# Two Helices on a PDZ Domain: A Study in Interface Chemistry

The target is the PDZ domain of the probable periplasmic serine endoprotease DegP-like from Hahella chejuensis. PDZ domains commonly recognize the C-terminal ends of other proteins.

Target sequence: LKDTGAVKRGWLGVLIQEVNKDLAESFNLNKPRGALVAQVMKGSPADKAGLQPGDVIVSYNGNEIGLSSELPHLVGRTSPGQKASMKVVRRG

Starting binder, a minibinder of 68 residues: SDERLAKMKKKLKRKLKKFEKAKKGGKKLSPEERQTVAIIKAAVKANNLQLMERYGPEFLEILKEVLD

Predicted complex (target, then binder):
Amino acid sequence: LKDTGAVKRGWLGVLIQEVNKDLAESFNLNKPRGALVAQVMKGSPADKAGLQPGDVIVSYNGNEIGLSSELPHLVGRTSPGQKASMKVVRRG
Amino acid sequence: SDERLAKMKKKLKRKLKKFEKAKKGGKKLSPEERQTVAIIKAAVKANNLQLMERYGPEFLEILKEVLD
């Protein structure tokens, strides 16, 4: 699928994976939820926003993220170039 | 790429086994150390070489302190 995001899809530039129980507990999340950032693509909106591998995205545009598969859907609803807010939990 | 992933995964799986045995000895980890261990466990399970490389050195330091 070649670059159809420019028509009606937003793009963040991350690869994500599920947040398991152990990871949720270590980040003081009340349950396994959110999206663990596995990779940030250079030059992407995520890169410019300062996201790092190991971050856990817990909210996107005011929508709490349960399963990590929800994030691509929420991001796809954002118009290209539109600003989006995220809540992120970072190690520390 | 597949070679590097397999080598790193094998190394970290072995080190995680050592960590689990040693942590039963009661050493408390800082919140940041616990988060690093949790990230490494998740990365190994998901074959995420980038997370393994990013956090592997810190995990190995944690293991050294737990073993000492």

None of the binders described here was made or tested in a laboratory; structures and outcomes alike are computed, and every effect on binding is a prediction.

## The site

The binder meets the target mainly through its second and third helices. At the start of helix 2, binder E32 formed a salt bridge with target R91, T36 hydrogen-bonded to R91, and the side chain of Q35 hydrogen-bonded to the backbone of target S26 and G92. Further along, binder A38 lay against target L23 and I39 against F27, while the backbone of A42 hydrogen-bonded to Q17. Past a loop, where N48 rested on target A38, helix 3 brought Q50 to Q39, L51 to A38 and P53, Y55 to P53, G54 and R91, and E58 into a second salt bridge with R91.

Each step below replaced two or three binder residues in the current lead, meaning the best design up to that point.

## The middle of helix 2 and target Q17

The first step combined R34K + A42P + Q50E. In the binder, R34 only grazed target S26, A42 held Q17 through its backbone, and Q50 lay against Q39. The variant underperformed the current lead by a wide margin in silico, and the lead stayed as it was. The model gave no trustworthy placement for the altered binder, so its new contacts cannot be read. One likely contributor is proline at 42, since proline fits poorly inside a helix, but the three replacements were not separated.

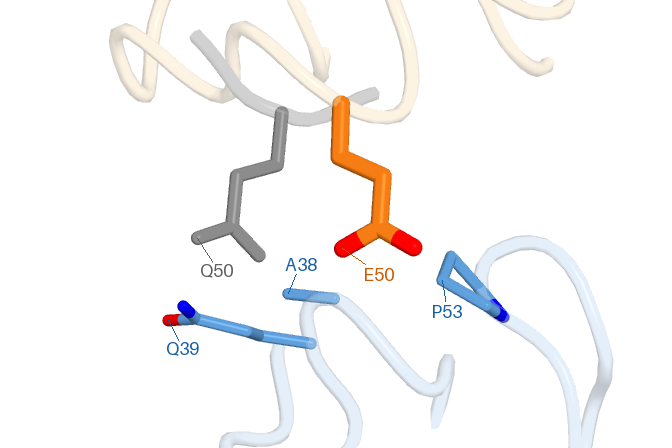
Close-up of Q50E, with the old side chain in gray, the new one in orange and target residues A38, Q39 and P53 in blue. Only one of the repeated predictions is pictured each time, with dashes for its possible hydrogen bonds; the text follows the consensus of the predictions, so the two can differ.

The second step paired A42E + Q50L, at two of the same binder positions, with the same starting contacts to target Q17 and Q39. Again the variant fell far behind the lead in silico and was set aside. No dependable pose emerged. Glutamate is much larger than alanine, and the space beside Q17 may not admit it; leucine at 50 could also have contributed.

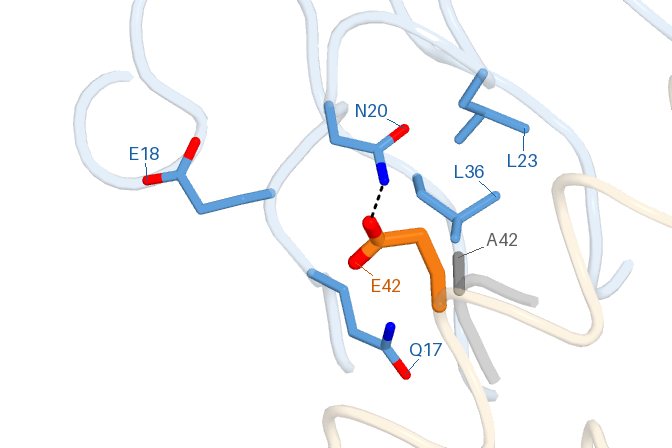
Close-up of A42E, with target residues Q17, E18, N20, L23 and L36.

## From target S26 and R91 across to A38 and P53

Next came E32I + Q35N + L51K. Binder E32 touched target R91 and G92 and paired with the arginine's charge; Q35 bonded to the backbone of S26 and G92 and also lay against S26, F27 and R91; L51 sat on A38 and P53. In silico this variant underperformed heavily, leaving the lead unchanged. The binder could not be placed with confidence. Lysine at 51 probably puts a charge where a nonpolar side chain had met A38 and P53, though the other two replacements disturbed contacts as well.

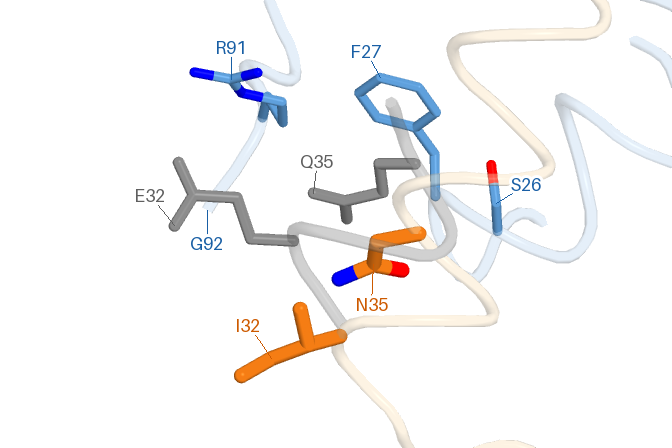
Close-up of Q35N and E32I laid onto the earlier design's pose, with target residues S26, F27, R91 and G92.

The fourth step was R34E + L51A + R54H. Binder R34 made slight contact with target S26, L51 covered A38 and P53, and R54 made slight contact with Q52. The computed result was far worse than the lead, which was kept. The predicted arrangement was again too uncertain to interpret. Alanine is nonpolar like leucine but much smaller, so lost bulk at 51 is a plausible part of the cause.

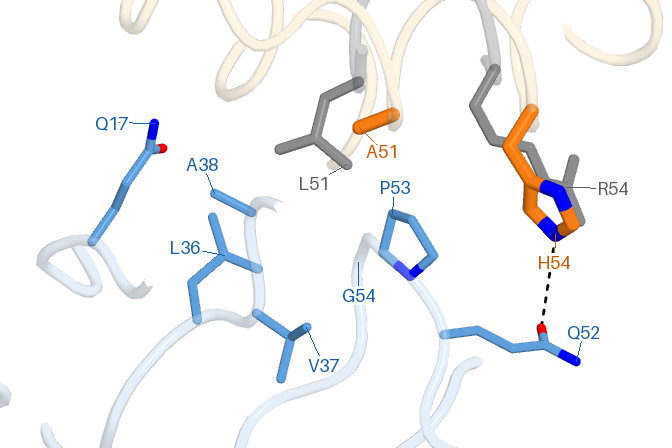
Close-up of L51A and R54H, with target residues Q17, L36, V37, A38, Q52, P53 and G54.

The fifth step joined R34I + A43R + R54M. All three binder residues were peripheral: R34 brushed target S26, A43 brushed Q17, and R54 brushed Q52. Even so, the variant trailed the lead by a large margin in silico and was not carried forward. No reliable contacts could be assigned. Arginine is far bulkier than alanine, which may matter at 43, close to Q17, but the trio does not isolate it.

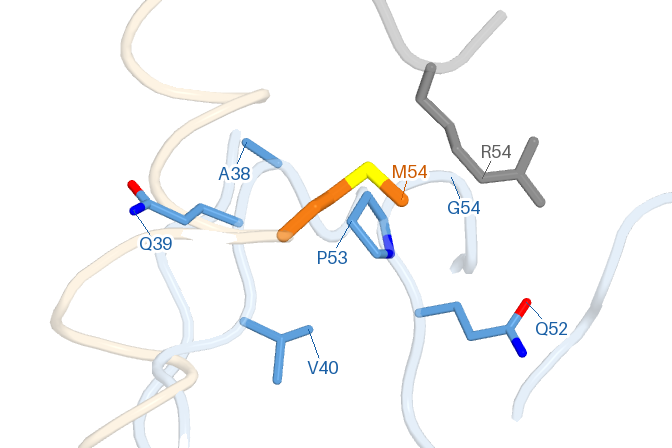
Close-up of R54M laid onto the earlier design's pose, with target residues A38, Q39, V40, Q52, P53 and G54.

## The start of helix 2

The sixth step was P31Q + E32R. Binder P31 had no steady contact with the target, while E32 touched R91 and G92 and held its salt bridge with R91. This variant outperformed the lead in silico, and both replacements were carried forward. The side chain of Q31 now hydrogen-bonded to the backbone of target S26. R32 still lay against R91, but as one positive charge near another. The new hydrogen bond may have helped; charge alone would not favor R32, and the pair was never split.

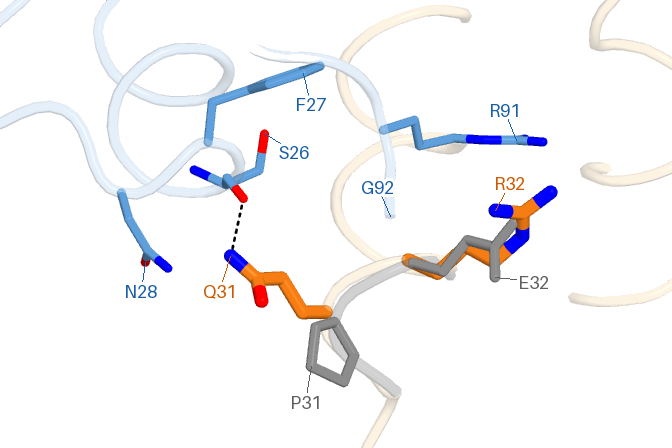
Close-up of E32R and P31Q, with target residues S26, F27, N28, R91 and G92.

The seventh step tried Q35M + A42L + A43L. In the lead, binder Q35 bonded to the backbone of target S26 and G92 and lay against S26, F27 and R91; A42 bonded to Q17 through its backbone; A43 scarcely reached Q17. The outcome in silico was much poorer, and the lead stood. The model did not settle on a pose. Methionine is close to glutamine in size but cannot replace its side-chain hydrogen bonds, which may explain part of the loss; two larger residues at 42 and 43 cloud the reading.

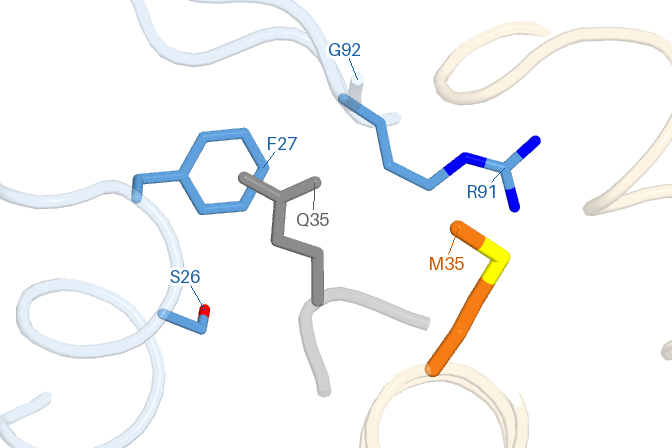
Close-up of Q35M laid onto the earlier design's pose, with target residues S26, F27, R91 and G92.

## The outer faces of both helices

The eighth step combined R34F + A43V + R54Y. Binder R34 and A43 had only marginal contact, with target S26 and Q17 respectively, while R54 now hydrogen-bonded to Q52 and rested on P53. In silico the variant underperformed by a wide margin, so nothing was carried forward. Its position on the target was unresolved. Only R54 had contacts of any substance, and they seem too modest to account for so large a drop.

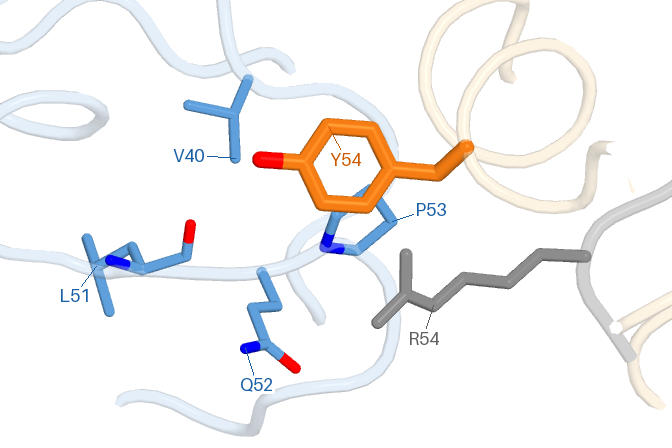
Close-up of R54Y laid onto the earlier design's pose, with target residues V40, L51, Q52 and P53.

The ninth step was L51E + R54I + E58R, all on helix 3. Binder L51 met target A38 and P53, R54 bonded to Q52 and touched P53, and E58 formed a salt bridge with R91. The variant was predicted to be far inferior to the lead, which remained in place. No contact pattern could be trusted. Replacing E58 with arginine would turn an attraction to R91 into a repulsion, a likely contributor alongside the charge introduced at 51.

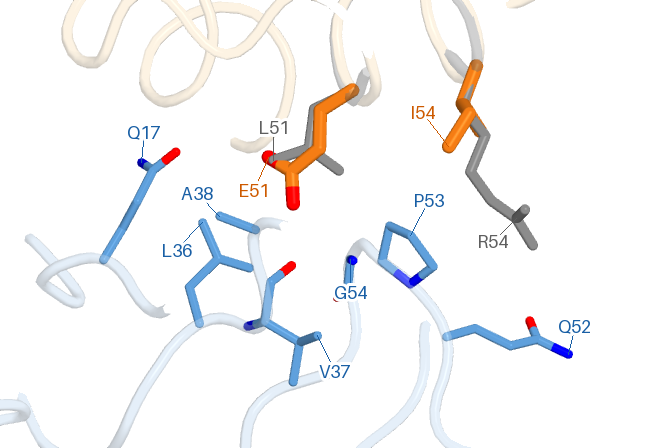
Close-up of L51E and R54I laid onto the earlier design's pose, with target residues Q17, L36, V37, A38, Q52, P53 and G54.

## Target S26, R91 and Q39

The tenth step was R32A + R34F + Q50H. Binder R32 lay along target R91 despite the matching charge, R34 grazed S26, and Q50 sat on Q39. The variant underperformed strongly in silico, and the lead was retained. Here the contacts could be read. A32 made only faint contact with R91 and G92, F34 settled against S26, H50 kept its place on Q39, and L51 gained L36. Meanwhile Q31 lost its hydrogen bond to S26 and R54 its contact with P53. Alanine's small size probably explains the weaker contact at R91, but not necessarily the whole drop.

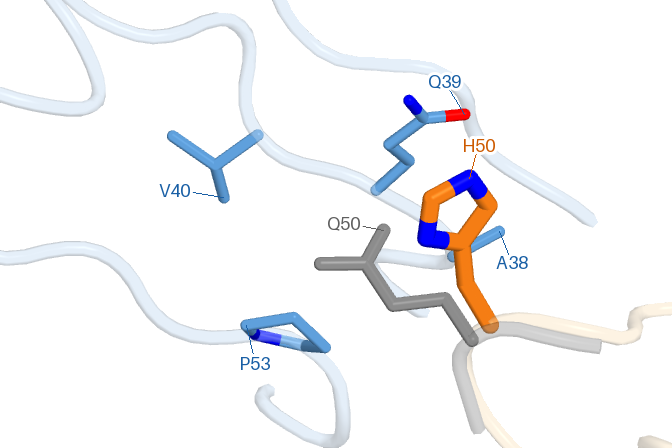
Close-up of Q50H, with target residues A38, Q39, V40 and P53.

The eleventh step put together Q31N + R34W + Q35E. The side chains of binder Q31 and Q35 both bonded to the backbone of target S26, and Q35 also reached G92, F27 and R91; R34 had little contact. The computed outcome was again far below the lead, and the replacements were dropped. The interface could not be modelled with confidence. Glutamate is close to glutamine in size, so the added charge at 35 is one candidate cause among three.

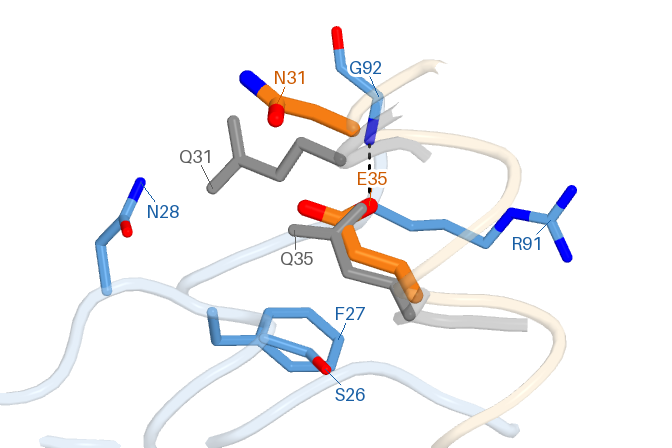
Close-up of Q35E and Q31N, with target residues S26, F27, N28, R91 and G92.

The twelfth step was R32E + Q35H + Q50E. Binder R32 lay on target R91, Q35 kept its contacts with S26, F27, R91 and G92, and Q50 touched Q39. In silico this variant, too, underperformed greatly, and the lead did not change. Its pose was undetermined. Glutamate at 32 should suit the positive R91, so charge at that spot does not explain the result; the loss of glutamine at 35 may have weighed more.

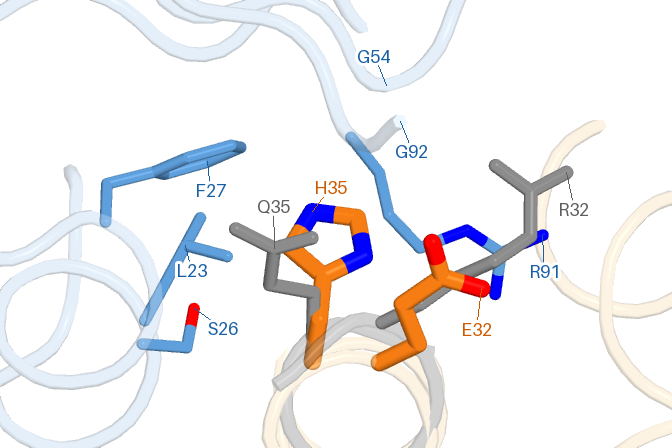
Close-up of Q35H and R32E, with target residues L23, S26, F27, G54, R91 and G92.

## Target Q17, N20 and the P53 edge

The thirteenth step joined A42S + A46Y + Y55F. Binder A42 bonded to target Q17 through its backbone, A46 came only marginally near Q17, and Y55 bonded to the backbone of P53 while lying against G54 and R91. The variant outperformed the lead in silico, and all three replacements were carried forward. S42 hydrogen-bonded to Q17, Y46 lay against it, and F55 covered P53, G54 and R91. Nearby, I39 gained R91, and L51 exchanged P53 for Q17 and L36. Q31 lost its bond to S26, and Q50 its contact with Q39. The larger surface of Y46 probably helped, though its share cannot be separated.

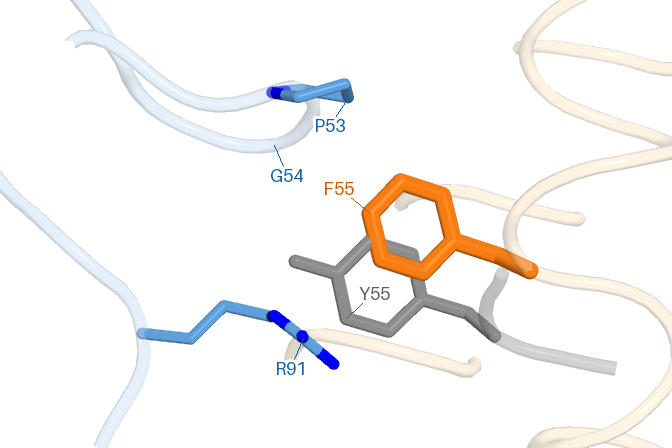
Close-up of Y55F, with target residues P53, G54 and R91.

The fourteenth step was E33Q + R54E. Binder E33 had no steady contact with the target; R54 rested on P53, with its positive charge near that of R91. In silico the variant performed on a par with the lead, so the lead was kept. Q33 still made no steady contact, and E54 stayed on P53. Removing the like charge near R91 brought no clear predicted gain, and the contacts do not say why.

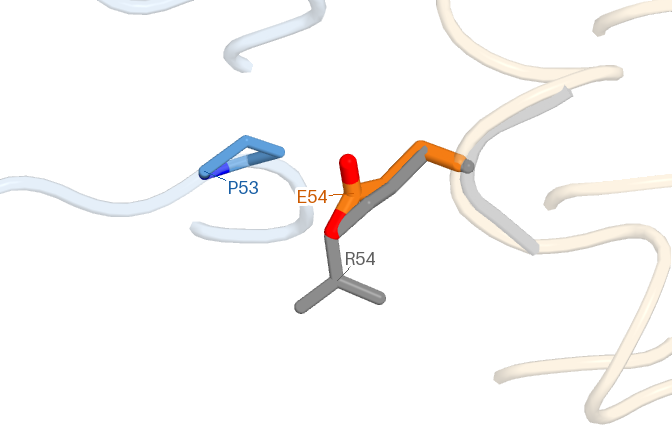
Close-up of R54E, with target residue P53.

The fifteenth step brought in K15E + R34K + K45E. Binder K15, on helix 1, had no steady contact with the target, while R34 and K45 made only slight contact with S26 and N20. This variant outperformed the lead in silico, and its three replacements were kept. E45 hydrogen-bonded to N20, and neighboring Y46 gained contact with E18. E15 still touched nothing steadily, and K34 still only grazed S26. The polar match between E45 and N20 is the most visible possible reason, but it was not tested alone.

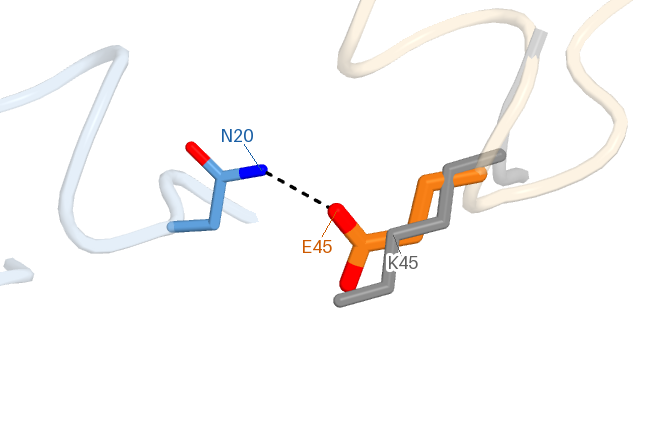
Close-up of K45E, with target residue N20.

## Helix 3 against L15, L36 and P53

The sixteenth step was K34W + L51G + F55M. Binder K34 skimmed target S26, L51 lay on Q17, L36 and A38, and F55 on P53, G54 and R91. The variant underperformed the lead by a wide margin in silico and was discarded. No firm placement was found. Glycine has no side chain to cover the surface that L51 occupied, a likely part of the loss, though F55 was replaced too.

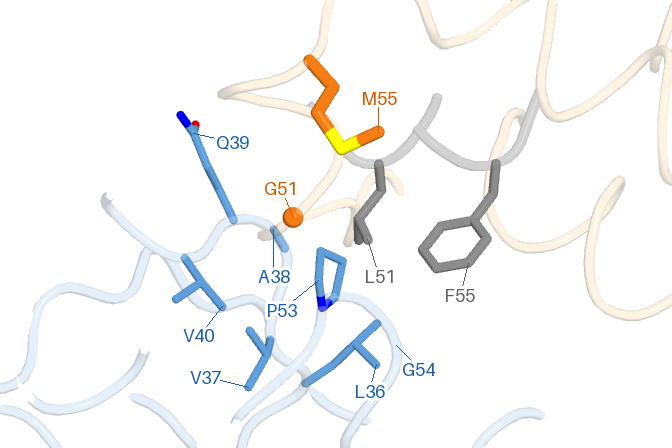
Close-up of F55M and L51G laid onto the earlier design's pose, with target residues L36, V37, A38, Q39, V40, P53 and G54.

The seventeenth step combined R32A + S42Q + F55H. Binder R32 lay on target R91, S42 hydrogen-bonded to Q17, and F55 covered P53, G54 and R91. Its computed standing was far below that of the lead, which stayed. The new contacts could not be established. Glutamine can form hydrogen bonds as serine does but is considerably larger, so crowding at 42 may have contributed.

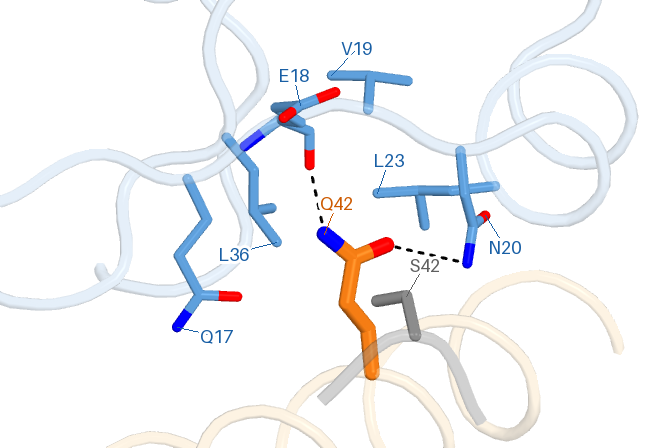
Close-up of S42Q, with target residues Q17, E18, V19, N20, L23 and L36.

The eighteenth step was Q50P + L67E. Binder Q50, near the start of helix 3, now lay against target L15, and L67 had no steady contact. In silico the variant and the lead were nearly level, so neither replacement was adopted. P50 made only light contact with L15, A38 and Q39, and E67 made none that lasted. The weaker contact at 50 evidently carried little predicted cost.

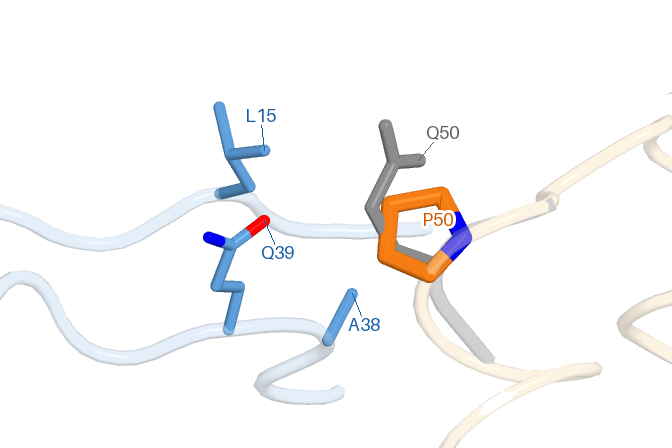
Close-up of Q50P, with target residues L15, A38 and Q39.

The best design overall was therefore the one reached at the fifteenth step, with P31Q, E32R, A42S, A46Y, Y55F, K15E, R34K and K45E relative to the start. It far outperformed the starting binder in silico, and its interface was modelled with confidence.

Final binder: SDERLAKMKKKLKRELKKFEKAKKGGKKLSQREKQTVAIIKSAVEYNNLQLMERFGPEFLEILKEVLD

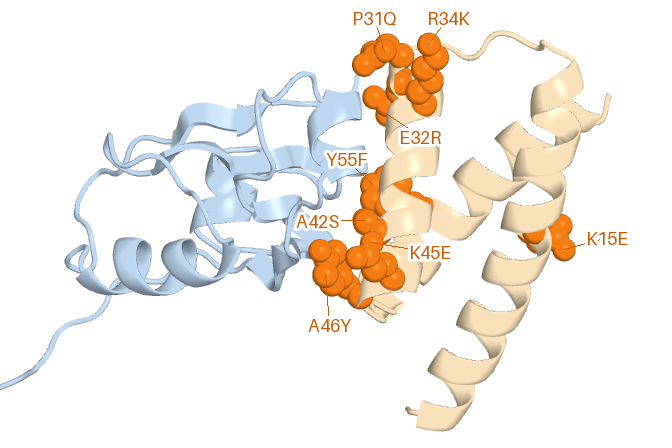
The whole final complex, with the target in pale blue, the binder in pale orange and the side chains that differ from the start as orange spheres.

## What this target wants from a binder

The predictions favor a binder whose second helix runs from target S26 and R91 to Q17 and N20, and whose third helix covers L36, A38 and P53. Most replacements were tested in company, so these lessons are tendencies.

At 35, they favor keeping glutamine, whose side chain bonds to the backbone of S26 and G92; every variant with asparagine, methionine, glutamate or histidine there fell far behind. At 51, they favor leucine, large and nonpolar; variants with alanine, glycine, lysine or glutamate all did much worse. At 42, a small residue is preferred: serine appeared in an improved design, whereas proline, glutamate, leucine and glutamine appeared only in poor ones. Position 43 is best left as alanine, since every variant with a larger residue there lost heavily.

At 55, an aromatic ring over P53, G54 and R91 looks suitable. Phenylalanine came in with an improvement, even without tyrosine's hydrogen bond, while variants with methionine or histidine did poorly. Tyrosine at 46 and glutamate at 45 also arrived with improvements, offering contact with Q17 and a hydrogen bond to N20.

Around R91, simple charge matching is an incomplete guide. Glutamate at 58 pairs with it and is worth keeping, yet arginine at 32 belongs to the best design, and variants with alanine or glutamate in its place underperformed. Positions 50 and 54 appear more forgiving, since proline at 50 and glutamate at 54 each left the prediction about level. What to avoid, above all, is bulk near Q17 at 42 and 43, charge or lost volume at 51, and any exchange that gives up the hydrogen bonds of Q35.